# Fitting an antibody to a GNAT family N-acetyltransferase

A surface that mixes exposed tryptophans with charged side chains poses a chemical problem: a binder must cover the nonpolar rings while leaving each polar group a partner or access to water. The target here, a GNAT family N-acetyltransferase from Methylobacteriaceae (possibly a single domain of it), presents such a site. All structures and binding effects below are computed predictions, not experimental measurements.

Target sequence: MDLDILDRPAALKVWHALPARFSPEHPARFASLREAIAAAGAFLADPALQPWITTAEGDLLPPVWIRTYLN

Starting antibody Fv: VH: EVQLVQSGAEVKKPGSSVKVSCKASGGTLSSNFFSWVRQAPGQGLEWMGVIMSVFDTINYAQKFQGRVTITADESTSTAYMELSSLRSEDTAVYYCARLSPHSMAFLYWGQGTLVTVSS VL: NFMLTQPHSVSESPGKTVTISCTRSSGGSSGDPIQWYQQRPGSAPTTVIYENDKRPSGVPDRFSGSIDSSSNSASLTISGLKTEDEADYYCQSYDFRGIRSVFGGGTKLTVL

Modelled complex:
Amino acid sequence: MDLDILDRPAALKVWHALPARFSPEHPARFASLREAIAAAGAFLADPALQPWITTAEGDLLPPVWIRTYLN
Amino acid sequence: EVQLVQSGAEVKKPGSSVKVSCKASGGTLSSNFFSWVRQAPGQGLEWMGVIMSVFDTINYAQKFQGRVTITADESTSTAYMELSSLRSEDTAVYYCARLSPHSMAFLYWGQGTLVTVSS
Amino acid sequence: NFMLTQPHSVSESPGKTVTISCTRSSGGSSGDPIQWYQQRPGSAPTTVIYENDKRPSGVPDRFSGSIDSSSNSASLTISGLKTEDEADYYCQSYDFRGIRSVFGGGTKLTVL
Repeated sequence: MDLDILDRPAALKVWHALPARFSPEHPARFASLREAIAAAGAFLADPALQPWITTAEGDLLPPVWIRTYLN
Repeated sequence: EVQLVQSGAEVKKPGSSVKVSCKASGGTLSSNFFSWVRQAPGQGLEWMGVIMSVFDTINYAQKFQGRVTITADESTSTAYMELSSLRSEDTAVYYCARLSPHSMAFLYWGQGTLVTVSS
Repeated sequence: NFMLTQPHSVSESPGKTVTISCTRSSGGSSGDPIQWYQQRPGSAPTTVIYENDKRPSGVPDRFSGSIDSSSNSASLTISGLKTEDEADYYCQSYDFRGIRSVFGGGTKLTVL
């Protein structure tokens, strides 16, 4: 992992299976990717919730990536 | 069971364009994670791009940037790939595949569409 | 950006075990699960392993996947080889940088 990327801003969106939508409507914004990943962890326990992270570079971190990183 | 059915084989002249369709059936309609992968004769799999409509995201492999357009029509559960300025090197089987948002795996593949570019 | 490298070919006798490697060049491996696809001649690829070691429904348990973080690699292992396993095998991973999928070059498995 490039440690410099962990200190850059990131946004968290949570996809809900039912109803199929993101919630909240606006992304939760974090000063660092480290903080976004930690916050996303709370959603991984519920299979109906799929946390996604957008990095400062505009890349997408899917739930499987977040789960693997945190384990 | 999700099935992906692609349009039929095409023969094209150099310099023309081709548009291949991929219709999904037998699954949920909320997932619009389509990717296109091609395979030239005797060669490996080559990723072309992805559309993830729910994230307003379309991204192309750098090699195809400027020549490929990937779209999706949610009302018909159909994805499209259009490749322009065709060359003989574009002769290949073109596959659509559905990218799983959970694993980022291509769990479902279309049957493939042979596109032959010849004069 | 990383690349996935596979041996060009492997061969083994029916009933034996074969292992196909997939080595990642530099880059993050802990967040980038490896998938494996089987492609028989004239057919579309099908998934045999996803998320490093999981099998889709209908894939025999003689197909298994593993990863080795120390060598930044993954392996597909096929035990009890059958002639029907003769195919090309591809590894694949998602590269979050640039929102793209990466395929290995493929491995031709011959069952003799």

Antibody residues are marked HC (heavy chain) or LC (light chain) and numbered sequentially along each chain; unmarked residues are the target's. Initially, the heavy chain covers Trp15, Phe22 and Trp52, while the light chain follows the stretch from Asp59 to Arg67. Each mutant is built from and compared with the running best, beginning with this design.

## LC p.Glu51Arg and LC p.Arg97Tyr

LC Glu51, in CDR-L2, rests against Val64 and forms a salt bridge with Arg67. LC Arg97, in CDR-L3, grazes Asp2 and Asp59. The replacements are predicted to weaken binding. The mutant cannot be placed reliably, but reversing the charge beside Arg67 plausibly turns attraction into repulsion.

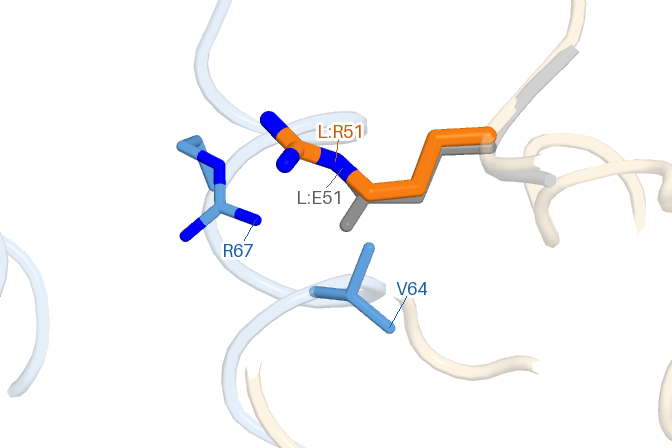
LC p.Glu51Arg is overlaid on the earlier pose, with the old side chain gray, the new one orange, and target Val64 and Arg67 blue. Throughout, dashed lines are the polar contacts of just the one model drawn; the discussion ignores those that don't recur across predictions.

## LC p.Asp32Glu and LC p.Phe96Arg

LC Asp32, in CDR-L1, brushes Trp65, while LC Phe96 lies against Asp59, Leu61 and Trp65. Predicted affinity hardly changes, and the starting design stays. In a shifted pose, LC Glu32 has no lasting partner, and LC Arg96 makes a salt bridge with Asp59 and a backbone hydrogen bond with Leu60. Hydrogen bonds lost from LC Tyr94 and LC Gly98 may offset these gains.

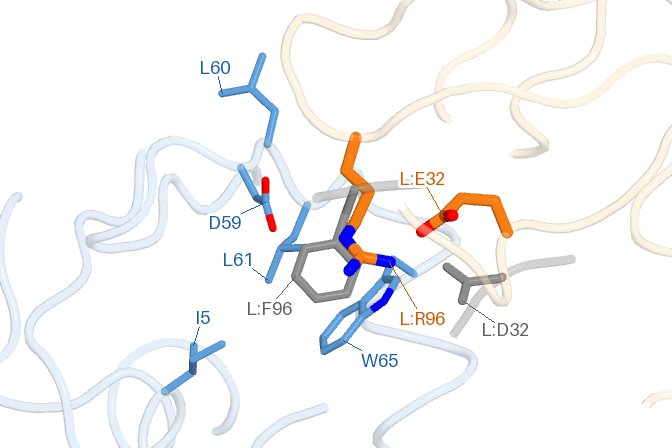
LC p.Phe96Arg and LC p.Asp32Glu appear with Asp59, Leu60 and Trp65.

## HC p.Pro101Leu and LC p.Ile99Tyr

HC Pro101, in CDR-H3, meets Trp52, and LC Ile99 contacts Asp59 and Leu60. This mutant scores below the running best. Its pose is uncertain, so crowding by the larger side chains is only a guess.

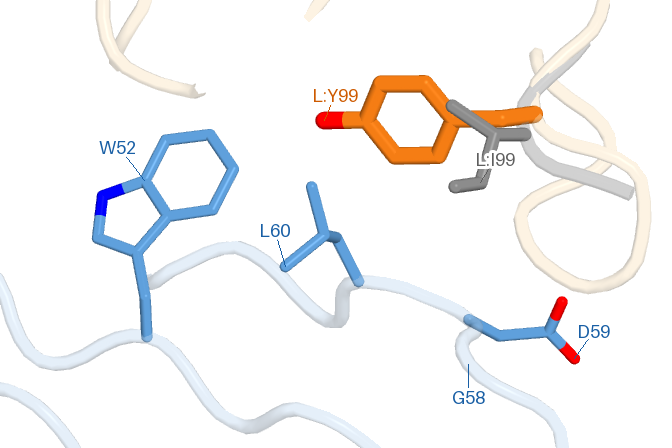
LC p.Ile99Tyr is shown near Trp52, Asp59 and Leu60.

## HC p.His102Tyr and LC p.Pro33Val

HC His102 only skims Gln50, Val64 and Arg67, while LC Pro33 sits against Val64. Predicted affinity increases greatly, and this mutant becomes the running best. HC Tyr102 lies against Arg67 and hydrogen-bonds to it through the backbone, while LC Val33 reaches both Val64 and Thr68. Fuller coverage of this helix probably helps, though neither replacement can be credited alone. Elsewhere, LC Arg97 gains a salt bridge with Asp59, and LC Gly28 a backbone hydrogen bond with Met1.

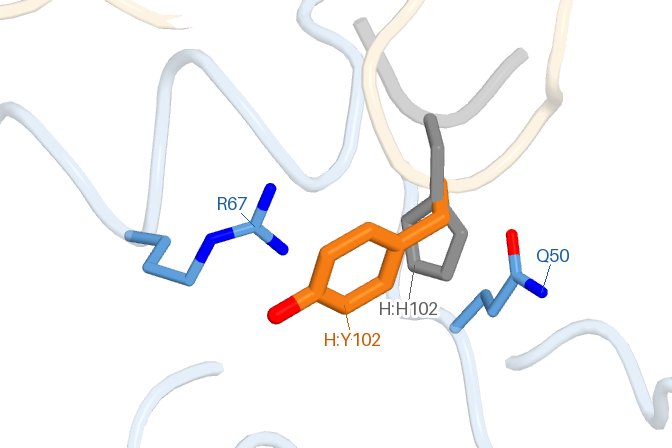
HC p.His102Tyr is drawn beside Gln50 and Arg67.

## HC p.Tyr102Trp and LC p.Arg97Phe

HC Tyr102 engages Arg67, and LC Arg97 pairs with Asp59. Replacing them is expected to hurt. HC Trp102 keeps Arg67 and adds Leu44, Pro47, Gln50 and Pro63, while LC Phe97 reaches Met1, Ile5 and Leu61. The broader contact may not repay the hydrogen bonds that CDR-L1 loses with Met1 and Trp65.

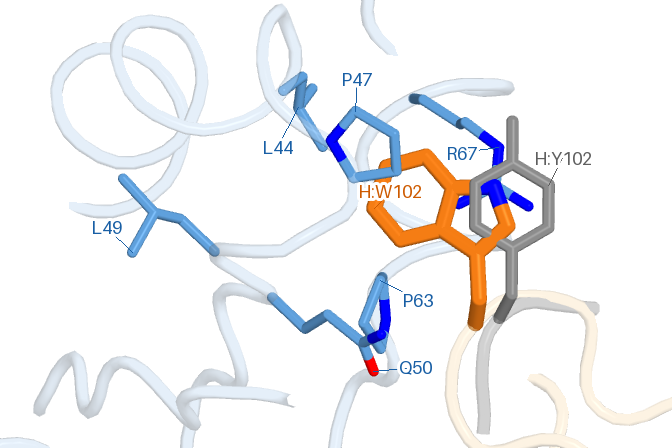
HC p.Tyr102Trp appears among Leu44, Pro47, Gln50, Pro63 and Arg67.

## HC p.Phe55Leu, HC p.Pro101Gly and LC p.Ser30Phe

HC Phe55, in CDR-H2, contacts Phe22 and Trp52; HC Pro101 now meets Trp15; LC Ser30 grazes Thr68 and Tyr69. Predicted affinity decreases. HC Leu55 keeps both partners, but HC Gly101 makes only faint contacts and may loosen its loop. LC Phe30 reaches Met1, Ile5, Leu61 and Trp65, possibly at the expense of the lost hydrogen bond between LC Ser29 and Trp65.

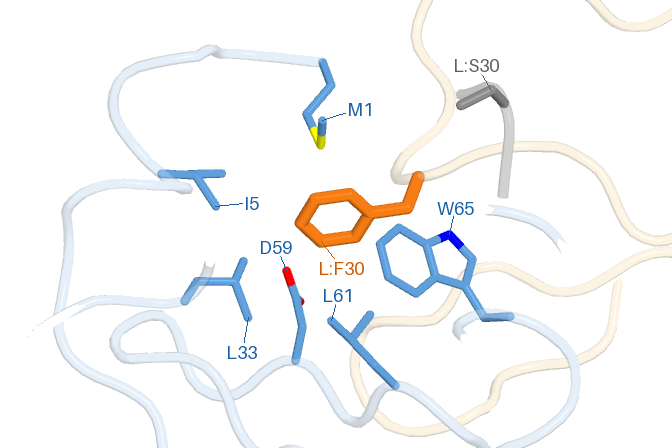
LC p.Ser30Phe is shown with Met1, Ile5, Leu61 and Trp65, the old binder overlaid on the new pose.

## HC p.Ser30Asn and HC p.Pro101Thr

HC Ser30, in CDR-H1, lightly touches Trp15 and Ala17, and HC Pro101 leans on Trp15. The mutant scores about level with the running best and is not kept. HC Asn30 merely brushes Ala20, while HC Thr101 contacts Trp52 and hydrogen-bonds to Gln50. Such a bond replaces bonds to water, which may leave little net gain.

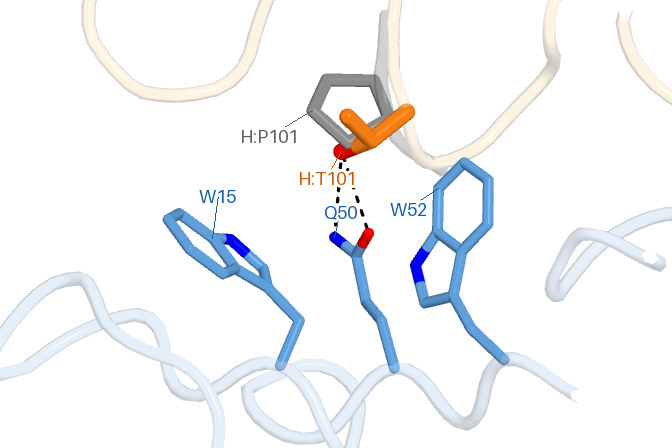
HC p.Pro101Thr appears with Trp15, Gln50 and Trp52.

## HC p.Ser30Tyr and LC p.Glu51Tyr

HC Ser30 lies at the edge of Trp15 and Ala17, while LC Glu51 contacts Val64 and pairs with Arg67. These replacements are predicted to weaken binding. HC Tyr30 finds no stable partner, and LC Tyr51 offers Arg67 a hydrogen bond instead of a salt bridge. The pose shifts and HC Tyr102 loses Arg67, suggesting that the charge pair helps align the antibody.

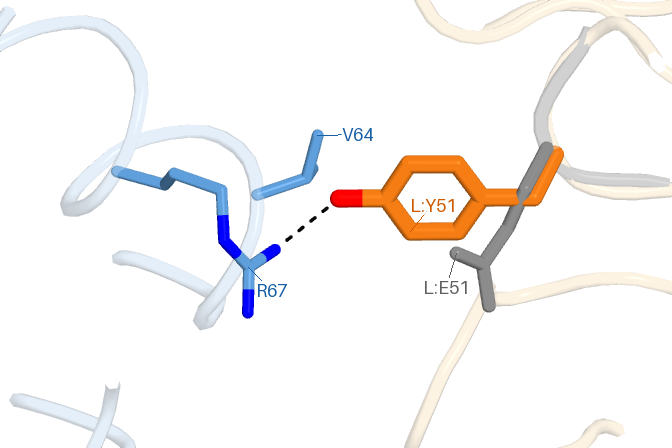
LC p.Glu51Tyr is drawn with Val64 and Arg67, the old binder overlaid on the new pose.

## HC p.Ser103Gln and LC p.Ser30Val

Both serines make glancing contacts, HC Ser103 with Val64 and Arg67, and LC Ser30 with Thr68 and Tyr69. The result scores below the running best. HC Gln103 holds no consistent contact. LC Val30 meets Met1 and bonds to Trp65 through its backbone, but LC Gly28 and LC Ser29 lose their hydrogen bonds to those residues, perhaps a poor exchange.

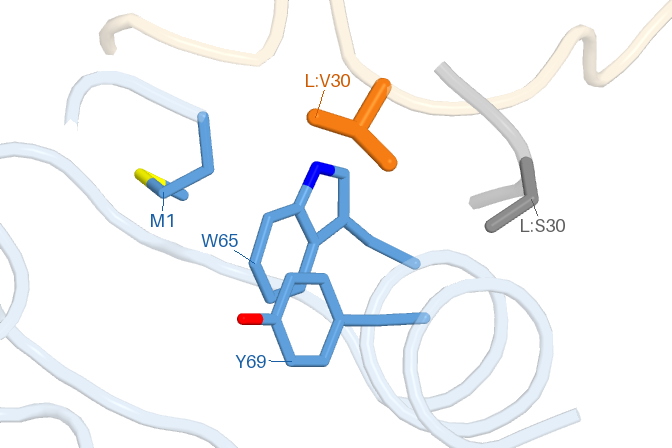
LC p.Ser30Val appears with Met1, Trp65 and Tyr69, the old binder overlaid on the new pose.

## HC p.Phe55Leu and LC p.Ser29Phe

HC Phe55 covers Phe22 and Trp52, while LC Ser29 touches Met1 and hydrogen-bonds to Trp65. The pair of replacements is expected to hurt. HC Leu55 again retains its partners, whereas LC Phe29 disengages, and polar links to Met1 and Asp59 disappear elsewhere. Losing the small hydrogen-bonding serine is a plausible cause, although the leucine may contribute.

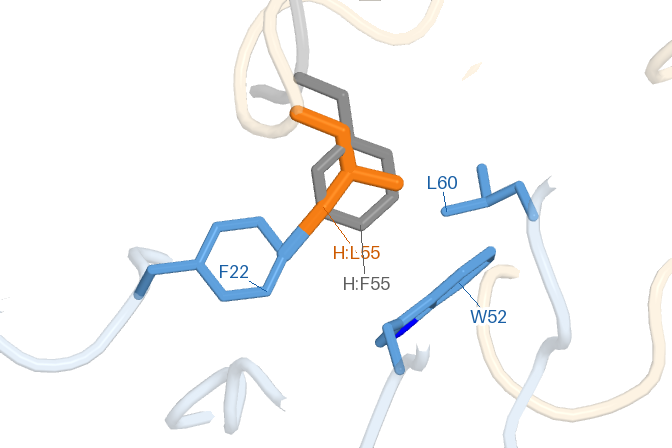
HC p.Phe55Leu is shown beside Phe22, Trp52 and Leu60.

## HC p.Ser31Thr and LC p.Arg97Leu

HC Ser31 rests on Trp15, and LC Arg97 forms its salt bridge with Asp59. Predicted affinity is essentially unchanged, so the running best stays. Both new side chains touch the target only lightly, which suggests that this salt bridge contributes little overall.

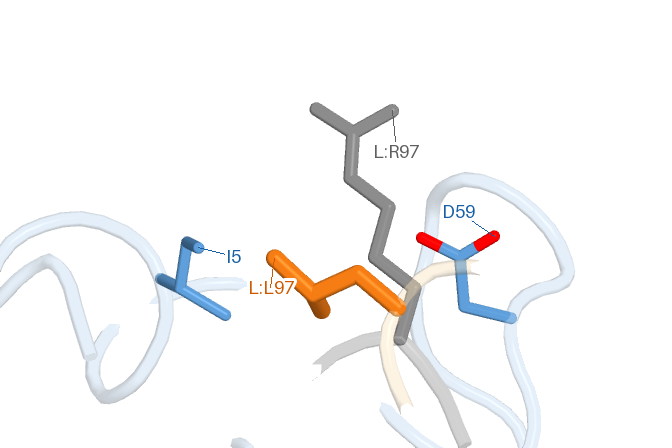
LC p.Arg97Leu is drawn near Ile5 and Asp59.

## HC p.Tyr102Trp and LC p.Val33Tyr

HC Tyr102 holds Arg67, and LC Val33 fits against Val64 and Thr68. Predicted affinity decreases sharply. No dependable pose emerges to explain this, though two enlarged side chains may be too much for the space along one helix.

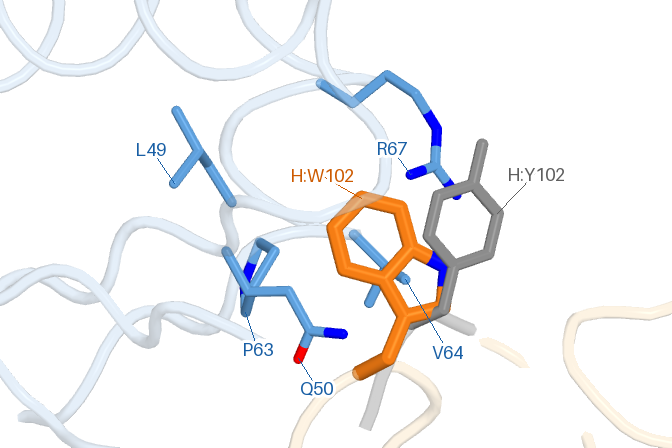
HC p.Tyr102Trp appears with Gln50, Pro63, Val64 and Arg67.

## HC p.Ser30Gly, LC p.Gly31Ala and LC p.Asp32Asn

HC Ser30 skims Trp15 and Ala17, while LC Gly31 and LC Asp32 brush the helix around Trp65 and Thr68. This mutant scores below the running best. LC Ala31 settles against Trp65 and Thr68, and the other two remain peripheral. The CDR-L1 hydrogen bonds to Met1 and Trp65 vanish again, possibly because the loop needs glycine's backbone freedom.

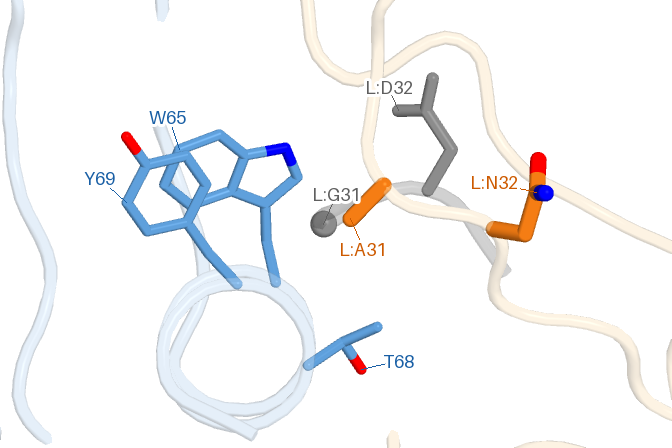
LC p.Gly31Ala and LC p.Asp32Asn are shown with Trp65, Thr68 and Tyr69.

## HC p.Phe55Val, HC p.Pro101Thr and LC p.Phe96Tyr

HC Phe55 contacts Phe22 and Trp52, HC Pro101 meets Trp15, and LC Phe96 now rests on Trp65. Together the replacements are predicted to strengthen binding, and all are carried forward. HC Val55 keeps both partners, HC Thr101 adds a hydrogen bond to Gln50, and LC Tyr96 spans Met1, Asp59, Leu61 and Trp65. LC Tyr94 also regains its bond to the Leu60 backbone, while LC Arg97 loses its salt bridge. Since HC Thr101 appeared in a neutral mutant, LC Tyr96 is a likely contributor, but its effect is not isolated.

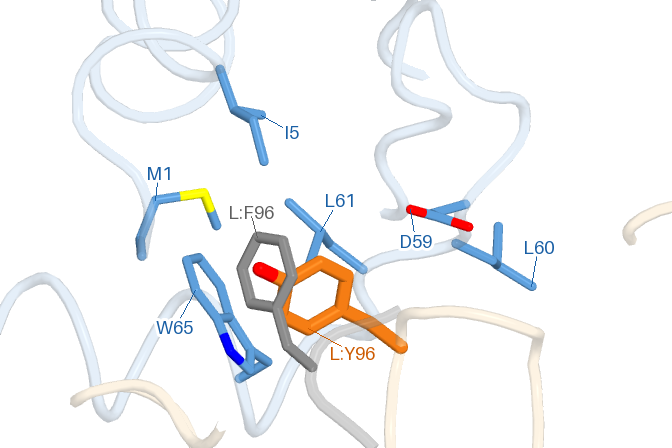
LC p.Phe96Tyr appears among Met1, Asp59, Leu61 and Trp65.

## HC p.Ser30Asn and HC p.Val55His

HC Ser30 now grazes Trp15 and Ala20, while HC Val55 contacts Phe22 and Trp52. The mutant scores above the running best and takes its place. HC Asn30 settles on Ala20, and HC His55 bridges Trp15, Trp52 and Leu60. CDR-H3 gains a backbone hydrogen bond from HC Thr101 to Trp52 and new contacts with Val64. Histidine's compact, polar ring may suit the tryptophans, though the asparagine could share the credit.

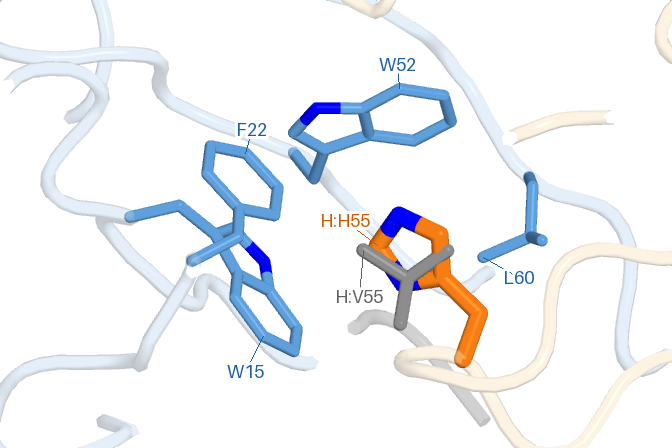
HC p.Val55His is drawn with Trp15, Phe22, Trp52 and Leu60.

## LC p.Gly31Met and LC p.Tyr96Phe

LC Gly31 skims Val64, Trp65, Thr68 and Tyr69, while LC Tyr96 covers Met1, Asp59, Leu61 and Trp65. These replacements are expected to hurt considerably. LC Met31 lies against Trp65, and LC Phe96 keeps Trp65 but trades its other partners for Pro62 and Val64. CDR-H3 loses backbone hydrogen bonds to Trp52 and Val64. The added bulk, the missing hydroxyl or both could drive this rearrangement.

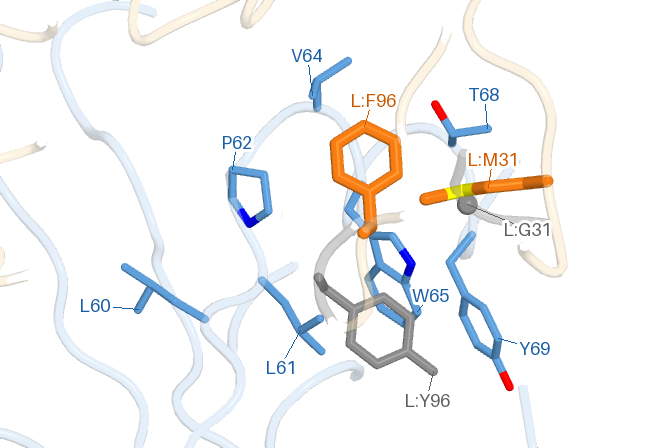
LC p.Tyr96Phe and LC p.Gly31Met appear with Leu61, Pro62, Val64 and Trp65.

## HC p.Phe33Val and HC p.Val54Glu

HC Phe33 rests on Trp52, and HC Val54 on Trp15 and Phe22. The mutant scores far below the running best. HC Val33 no longer reaches the target consistently, and HC Glu54 retains only Phe22. Removing a ring from Trp52 and placing a carboxylate against a nonpolar patch are both likely to be costly.

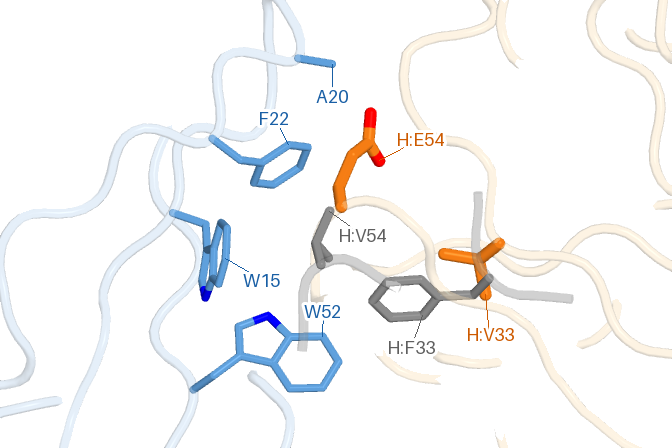
HC p.Val54Glu and HC p.Phe33Val are shown with Trp15, Phe22 and Trp52.

## HC p.His55Met and LC p.Asp32Ile

HC His55 touches Trp15, Trp52 and Leu60, and LC Asp32 now hydrogen-bonds to Trp65. Predicted affinity decreases steeply. HC Met55 keeps the tryptophans but loses Leu60, LC Ile32 only brushes Thr68, and HC Thr101 loses its bond to Trp52. The more hydrophobic side chains apparently fail to compensate for the missing polar contacts.

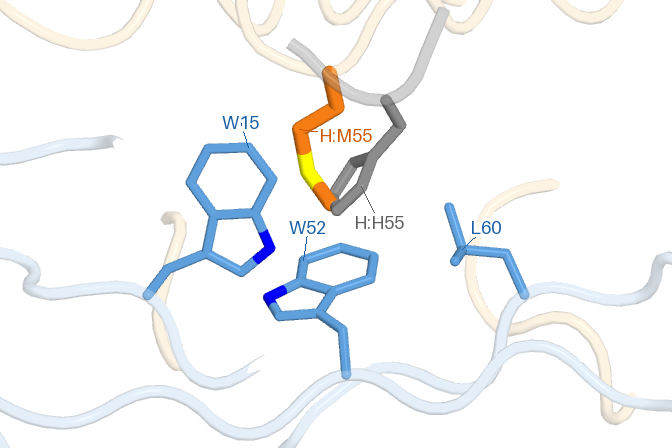
HC p.His55Met is drawn beside Trp15, Trp52 and Leu60.

## The final design

The overall best is the mutant that adds HC p.Ser30Asn and HC p.Val55His, and it is predicted to bind far more strongly than the start, with a confidently modelled interface. Relative to the start, it carries HC p.Ser30Asn, HC p.Phe55His, HC p.Pro101Thr, HC p.His102Tyr, LC p.Pro33Val and LC p.Phe96Tyr.

Final sequence: VH: EVQLVQSGAEVKKPGSSVKVSCKASGGTLNSNFFSWVRQAPGQGLEWMGVIMSVHDTINYAQKFQGRVTITADESTSTAYMELSSLRSEDTAVYYCARLSTYSMAFLYWGQGTLVTVSS VL: NFMLTQPHSVSESPGKTVTISCTRSSGGSSGDVIQWYQQRPGSAPTTVIYENDKRPSGVPDRFSGSIDSSSNSASLTISGLKTEDEADYYCQSYDYRGIRSVFGGGTKLTVL

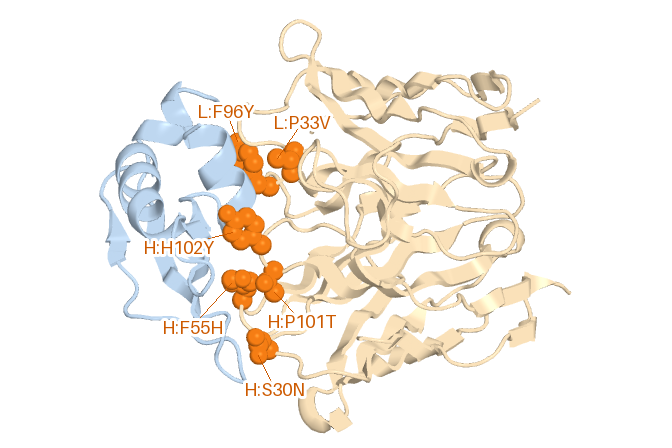
The final complex shows the target in pale blue and the binder in pale orange, with side chains that differ from the start as orange spheres.

## What this target wants from a binder

Over Trp15, Phe22 and Trp52, the predictions favor an aromatic HC Phe33, a small nonpolar HC Val54 and the compact ring of HC His55, with HC Thr101 hydrogen-bonding to Gln50 and Trp52. Along the helix, they favor HC Tyr102, which ends up against Gln50, Pro63 and Val64, a modest hydrophobic side chain like LC Val33, and an acidic LC Glu51 opposite Arg67. Around Trp65, they favor LC Tyr96 and a loop of small or polar residues: LC Ser29, LC Ser30, LC Gly31 and LC Asp32. The salt bridge to Asp59 appears dispensable.

Because the replacements come in combinations, these preferences are inferences. Within that limit, the predictions disfavor added bulk in CDR-L1, tryptophan in place of HC Tyr102, a negative charge against the aromatic patch, and loss of the acid facing Arg67. Larger side chains that add contact while displacing neighboring hydrogen bonds are generally expected to hurt.